The starting design is a nanobody (VHH) aimed at the preprotein translocase subunit SecB from Thermotogae.

Target sequence: MSVSLDLDDPELEYRRADNGCLLGLLSLSVKVRGRSGRKIALKLDATIKGRFEAPENMEDKTFEDFCMISGTATLIPLLRATIISFTSQAGMNPPIRIPLINVPQSLSKTTLSEKREKNRE

Starting nanobody: QVQLVESGGGLVQAGGSLRLSCAASGYLLIYAPMGWYRQAPGKERELVAGIKWVSGSTYYADSVKGRFTISRDNAKNTVYLQMNSLKPEDTAVYYCAAESKSRGRTTYWGQGTQVTVSS

Predicted complex (target, then binder):
């Protein structure tokens, strides 16, 4: 059986609430297809959502970074566990899993330098 | 404010190579799928290549598969298009694009860079 796995980039919606706190909803989706000859033996679409909050003194850009980098790094293993559990229960041996993924954590040097300068002043 | 700045276009003989670069400003673009489109005179803009942020998965138009390679350097916030074995039909304005997926979906476009392939 051949297996394809397509992990989408995360989607973030966030806003500042009336009390000034930041509220974010991060979504991560994966599509898994398993084929045996001409048959589709597995069709799995899954989305996991995480809710994130920050106090009012956090800057919007800092919150976006947190959600996109740390939030994605948090959701990937949870989504991986869900896929493993489902495909194991469907009788697959070995179960299907999302491979290890390093979430890109590099920030531009300009962006980091600008943040550090503002924080010192 | 998001800006995409393309570079690396120019005039090249058929069979030659060019490397396009797209430098992105704005923090959101580090976290976005990015790609290249092209538009020849009198034709519609068409997808050439794209690259996902998290997985790094790439996709290509059939007309460029095997000849063009998209890559991404997240530390430099830059996307590259290596164009090999260029043909006159590759002549077009090449546009960098990024689809932000925070605060809704917004597609950002560069101003474009001209690629001309002579026979």
């Amino acid at each position: 059986m051949s297996v394809s796995l397509d992990l989408d980039d995360p989607e973030l919606e966030y806003r500042r609430a009336d009390n000034g706190c930041l509220l974010g909803l991060l979504s991560l989706s994966v599509k898994v297809r398993g084929r045996s000859g001409r048959k589709i033996a597995l069709k799995l679409d899954a989305t996991i959502k995480g809710r994130f909050e920050a106090p009012e003194n956090m800057e919007d850009k800092t919150f976006e970074d947190f959600c996109m980098i740390s939030g994605t790094a948090t959701l990937i293993p949870l989504l991986r566990a869900t896929i493993i559990s489902f495909t194991s229960q469907a009788g697959m041996n070995p179960p299907i899993r999302i491979p290890l993924i390093n979430v890109p954590q590099s920030l531009s040097k300009t962006t980091l330098s600008e943040k550090r300068e503002k924080n010192r002043e | 404010q998001v800006q995409l700045v393309e570079s690396g276009g120019g005039l090249v003989q058929a069979g030659g190579s060019l490397r396009l670069s797209c430098a992105a400003s704005g923090y959101l673009l580090i976290y976005a799928p990015m790609g290249w489109y092209r538009q020849a005179p009198g034709k519609e803009r068409e997808l050439v290549a794209g690259i996902k942020w998290v997985s790094g998965s790439t996709y290509y138009a059939d007309s460029v598969k095997g000849r063009f390679t998209i890559s991404r350097d997240n530390a430099k916030n830059t996307v590259y298009l290596q164009m090999n074995s260029l043909k006159p039909e590759d002549t077009a304005v090449y546009y960098c694009a990024a689809e932000s997926k925070s605060r809704g979906r917004t597609t950002y476009w560069g101003q474009g860079t001209q690629v001309t392939v002579s026979s």

Residues are numbered sequentially along each chain, not by an antibody scheme. All structures and effects here come from comparing computed models, and none has been measured.

The nanobody's CDR2 and CDR3 lie along the target's acidic stretch from D6 to Y14, made of two strand segments and a short loop. CDR1 rests against the target helix carrying E64, D65, M68 and I69, and the binder also reaches the target loop from V103 to L107. Each trial mutates the best binder so far, called the parent.

## Trial 1: Y31R+V54F

Binder Y31 hydrogen-bonds to target D65 and packs against D65, M68 and I69, while V54 in CDR2 touches target P10 and makes a backbone hydrogen bond to D9. Does Y31R+V54F leave affinity intact?

No, predicted affinity drops. The model cannot place the variant reliably, and the loss cannot be assigned to either mutation from this trial alone. The parent stays.

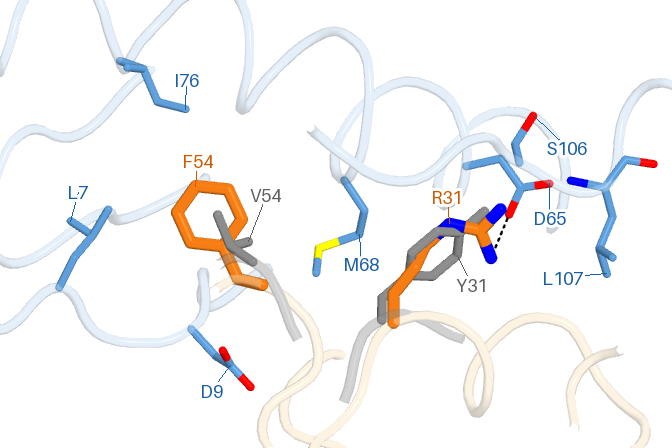
Y31R and V54F near target D9, D65 and M68, with old side chains in gray, new ones in orange and target residues in blue. Each close-up shows one of several predicted models, with close polar atoms joined by dashes; the text counts only contacts that most of the models share.

## Trial 2: Y31I

Y31I replaces only the CDR1 tyrosine that lies across target D65, M68 and I69. Is it true that this would impair recognition?

True, predicted recognition is severely impaired, and the mutation is dropped. No dependable pose emerges. Isoleucine keeps the hydrophobic character, but probably cannot replace the ring's flat surface or its hydroxyl.

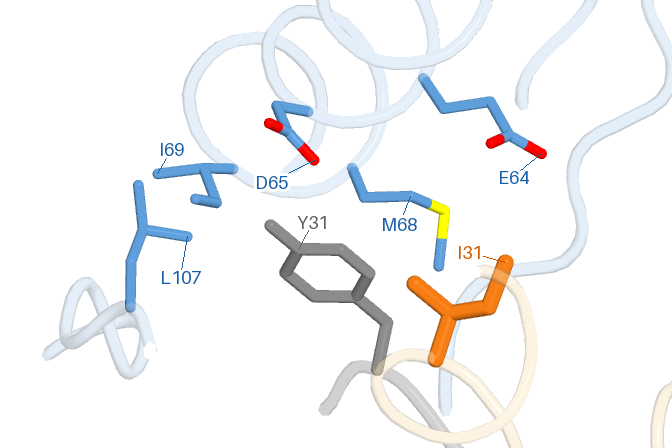
Y31I laid onto the parent's pose, beside target D65, M68 and I69.

## Trial 3: L28A

Binder L28, in CDR1, leans on target E64. What would you expect from L28A?

Expect roughly unchanged binding. Alanine makes no lasting contact, the pose shifts, and binder R103 loses its backbone hydrogen bond with target L12. A leucine against a charged side chain probably contributes little. The parent is kept.

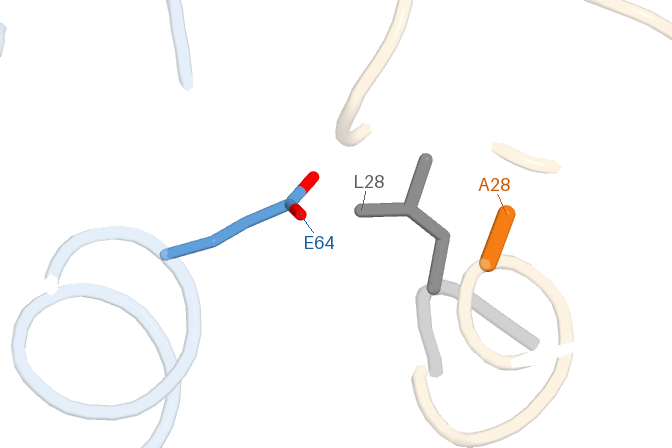
L28A beside target E64.

## Trial 4: W53I

Binder W53, in CDR2, packs against target P10, M68, V103 and P104 and makes a backbone hydrogen bond to D9. What's the verdict on W53I?

Very unfavourable, with much weaker predicted binding, so tryptophan stays. The variant has no reliable placement. The large ring spans three separate segments of the target, which isoleucine is probably too small to do.

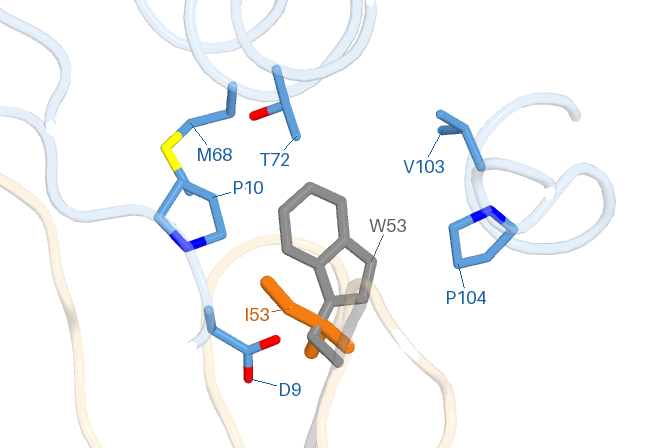
W53I among target P10, M68, V103 and P104.

## Trial 5: Y31L+R103Y

Binder Y31 sits on the target helix. R103, in CDR3, pairs backbones with target L12, packs against Y14 and forms a salt bridge with D60. Does affinity survive Y31L+R103Y?

No, predicted affinity falls sharply, and the pair is discarded. The model finds no convincing pose. Given trial 2, losing the tyrosine could be enough, so R103Y cannot be judged separately.

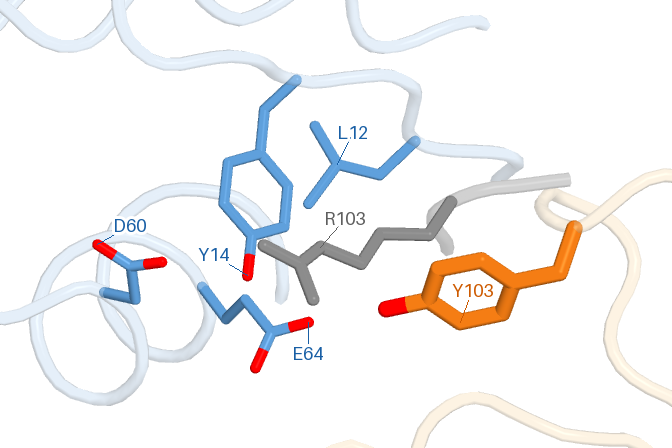
R103Y laid onto the parent's pose, near target L12, Y14 and D60.

## Trial 6: Y27I+S55A

Binder Y27, in CDR1, packs against target L107, and S55, in CDR2, only grazes target L7 and D9. Would Y27I+S55A impair recognition?

Yes, predicted recognition is impaired, and the parent stands. The pose is uncertain. Y27 had the more substantial contact and is the likelier cause, but neither mutation is tested alone.

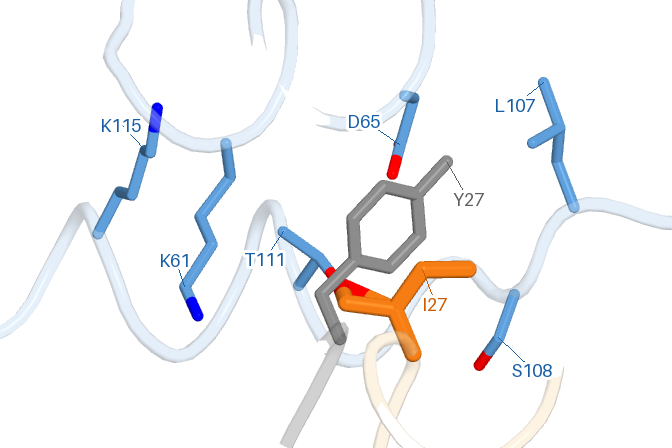
Y27I near target K61, D65 and L107.

## Trial 7: V54F

Binder V54 touches target P10 and bonds to D9 through its backbone. What would you expect from V54F by itself?

Expect weaker binding, so valine stays. Phenylalanine keeps the bond and packs widely, against target L7, D9, P10, T72, I76, I101, V103 and P104. However, the pose shifts, and binder W53 trades target V103 for I69. The ring may fit only by displacing its neighbour, a reminder that more contacts need not mean a better interface.

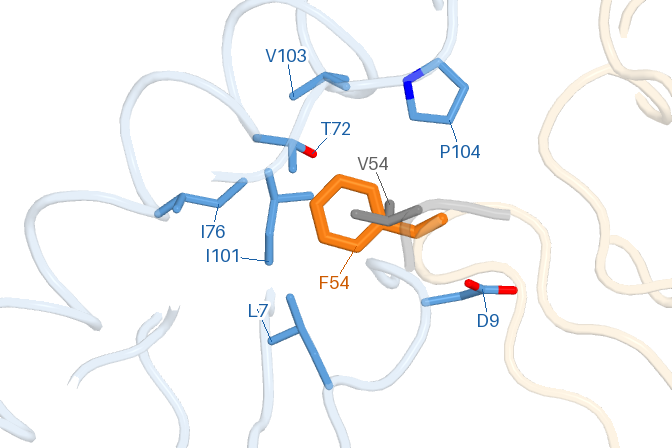
V54F among target L7, T72, I76, I101 and V103.

## Trial 8: I30V+R105D

Binder I30, in CDR1, has no steady partner, while R105, in CDR3, forms a salt bridge with target E11. What's the verdict on I30V+R105D?

Neutral: predicted binding is about the same, and the pair is not adopted. V30 touches target S106, and D105 makes no stable contact. In the shifted pose, binder S102 loses its hydrogen bond to target E64, and R103 lets go of target L12 and Y14. The contacts do not explain why these losses cost so little.

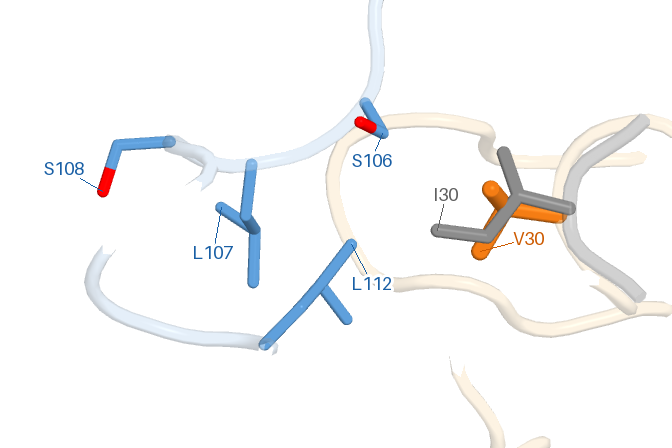
I30V near target S106, L107 and S108.

## Trial 9: I30R+S55T

Binder I30 has no regular contact, and S55 just brushes target L7 and D9. Does I30R+S55T leave affinity intact?

Predicted affinity actually increases, and this variant becomes the parent. R30 forms salt bridges with target E64 and D65, though it also lies against the like-charged K61. T55 packs against target L7, and binder Y27 gains target Y14. The pose shifts, costing S102 and R103 the same contacts as in trial 8. Charge pairing with the acidic helix and threonine's extra methyl group could both help, and their shares cannot be separated.

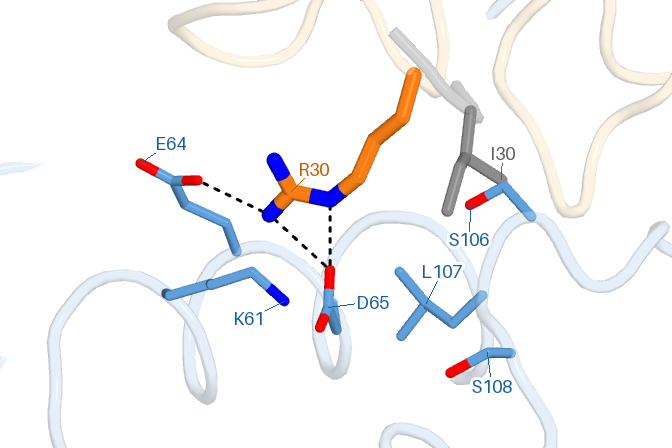
I30R near target K61, E64 and D65.

## Trial 10: Y31K+P33L

In the new parent, Y31 still holds target D65, M68 and I69, and P33, also in CDR1, rests on target D9. Is it true that Y31K+P33L would impair recognition?

True, predicted recognition suffers badly, and neither mutation is kept. No trustworthy pose is found. Lysine lacks the tyrosine's ring, and removing proline may loosen the loop, so either could be responsible.

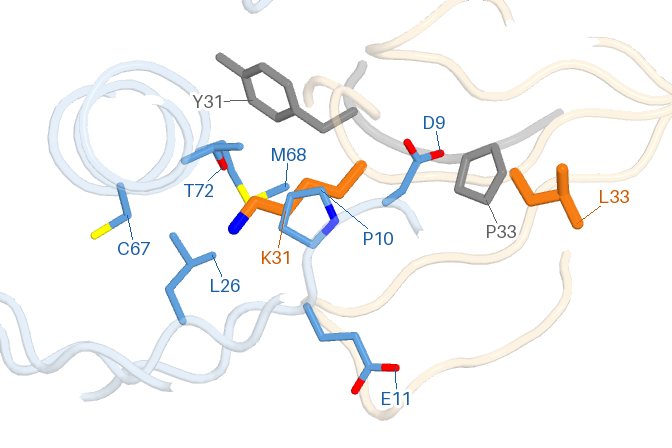
Y31K and P33L laid onto the parent's pose, near target D9, P10 and M68.

## Trial 11: K52A

Binder K52, in CDR2, forms salt bridges with target D6 and D8, hydrogen-bonds to the backbone of L7 and packs against D9. What would you expect from K52A?

Expect much weaker binding, so lysine stays. The model no longer settles on a pose. Alanine offers neither charge nor reach, which probably leaves this cluster of aspartates without a key partner.

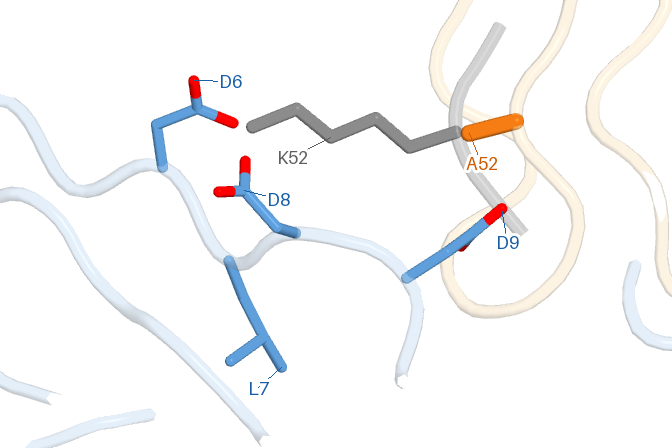
K52A beside target D6, L7, D8 and D9.

## Trial 12: Y31R

Y31R now comes alone, replacing the tyrosine that bonds to target D65 and covers M68 and I69. What's the verdict?

Strongly unfavourable, with far weaker predicted binding, and the parent is unchanged. R31 touches the same three residues and even forms a salt bridge with D65. Binder Y27 gains target K61, but R30 leaves K61 and L28 loses target E64. These contacts hardly explain so large a drop. Together with the other replacements, it suggests that the site needs the tyrosine's rigid ring more than a charge.

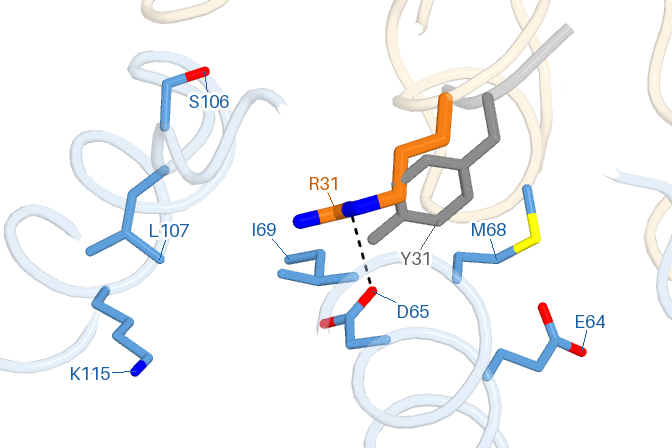
Y31R beside target D65, M68 and I69.

## Trial 13: W53I+K101H

Binder W53 spans target P10, M68, V103 and P104. K101, in CDR3, packs against target E11 and pairs backbones with L12. Does affinity hold up under W53I+K101H?

No, predicted affinity drops, and the pair is set aside. I53 keeps the backbone bond to target D9 but packs only against D9 and L107, while H101 merely skims target P10, E11 and L12. The pose shifts and CDR1's contacts rearrange. The loss echoes trial 4, although histidine may contribute too.

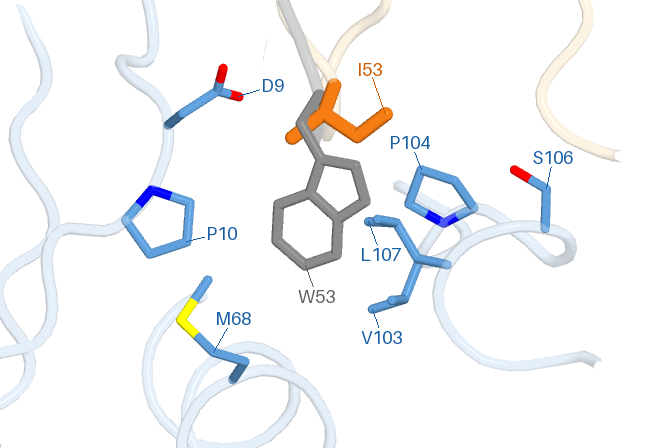
W53I near target D9, P10, M68 and L107.

## Trial 14: S102M

Binder S102, in CDR3, makes only glancing contact with target L12 and E13 in this parent. Would S102M impair recognition?

No, predicted recognition improves, and the variant becomes the parent. M102 packs against target E64 and M68. Binder R103 regains its backbone bond with target L12, and K101 picks up target D9. In CDR1, Y27 moves from target Y14 to K61, while L28 and R30 each lose a packing contact. A larger nonpolar side chain probably fills space that serine left empty, steadying CDR3.

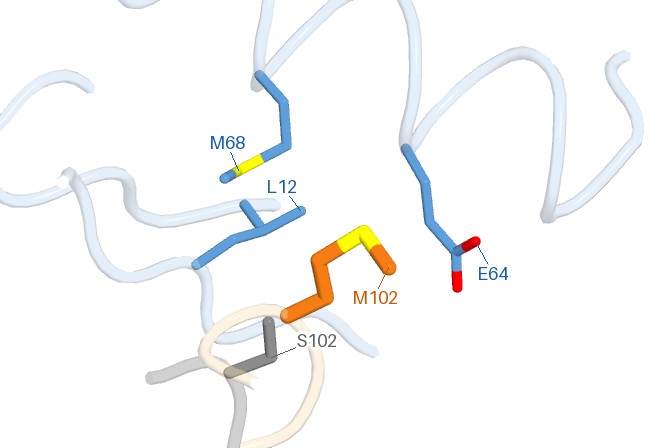
S102M near target L12, E64 and M68.

## Trial 15: K101R+M102I

Binder K101 now packs along target D9, P10 and E11 and pairs backbones with L12, while M102 touches target E64 and M68. What would you expect from K101R+M102I?

Expect stronger binding, and both mutations are carried forward. R101 keeps the L12 pairing, adding a salt bridge with target D8 and a hydrogen bond to the backbone of D9. I102 contacts target L12 and Y14 as well as E64 and M68. Binder R105 gains a salt bridge with target D8, and R103 gives up one with target E64 while bonding to the backbone of Y14. Arginine's extra hydrogen-bond donors and isoleucine's branched, strand-favouring shape may both suit this edge, but neither is tested alone.

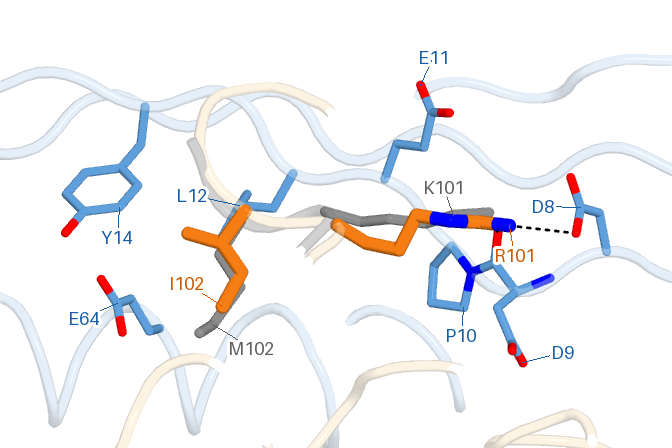
K101R and M102I near target D8, D9, L12, Y14 and E64.

## Trial 16: W53V+R103F

Binder W53 still bridges target P10, M68, V103 and P104. R103 hydrogen-bonds to the backbones of target L12 and Y14 and packs against Y14. What's the verdict on W53V+R103F?

Very unfavourable, with much weaker predicted binding, so the parent remains. The variant cannot be placed with confidence. Shrinking W53 could suffice, as trial 4 suggests, which leaves the effect of R103F unknown.

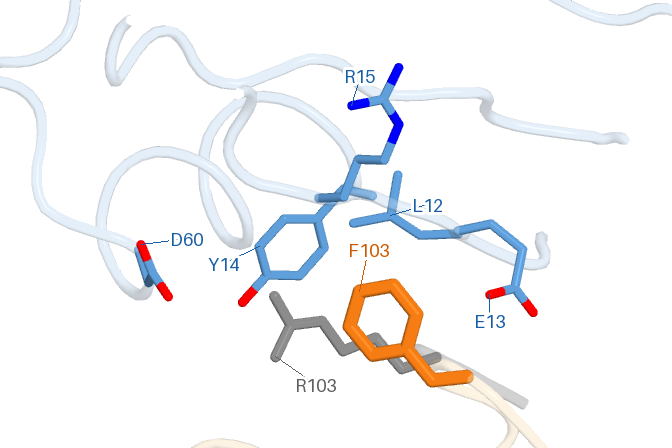
R103F laid onto the parent's pose, near target L12, E13, Y14 and R15.

## The final design

The best design comes from trial 15 and differs from the start by I30R+S55T+K101R+S102I. Its interface is modelled with confidence, and its predicted binding is far stronger than the starting nanobody's.

Final nanobody: QVQLVESGGGLVQAGGSLRLSCAASGYLLRYAPMGWYRQAPGKERELVAGIKWVTGSTYYADSVKGRFTISRDNAKNTVYLQMNSLKPEDTAVYYCAAESRIRGRTTYWGQGTQVTVSS

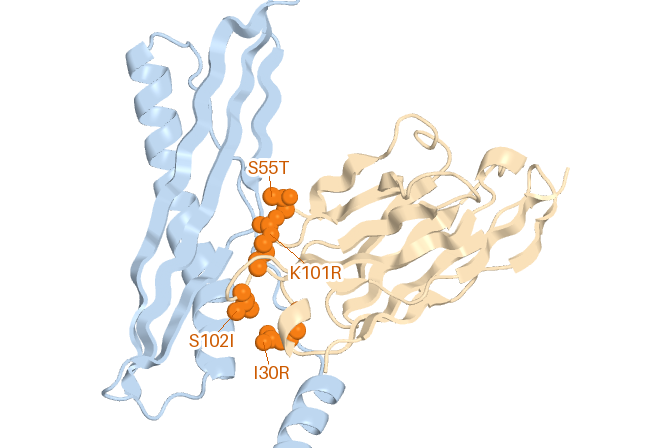
The final complex, with the target in pale blue, the binder in pale orange and the side chains that differ from the start as orange spheres.

## What this target wants

The predictions favour three anchors on the binder: tyrosine at 31 against target D65, M68 and I69, tryptophan at 53 across target P10, M68, V103 and P104, and lysine at 52 beside the target's D6 to D9 stretch. Replacing any one of them alone is predicted to weaken binding greatly.

Around these anchors, the models favour a sizeable nonpolar side chain at 102, reaching target E64 and M68, with CDR3's backbone paired to target L12. The best design also sets R30 against target D65, R101 against target D8 and T55 against target L7, although each arrived with a second mutation.

The predictions argue against swapping either aromatic anchor for an aliphatic or basic residue where that was tried, stripping the charge from 52, or enlarging V54 to phenylalanine. Positions 28 and 105 appear more tolerant on the starting design, while Y27, P33 and R103 remain unresolved because none was changed alone.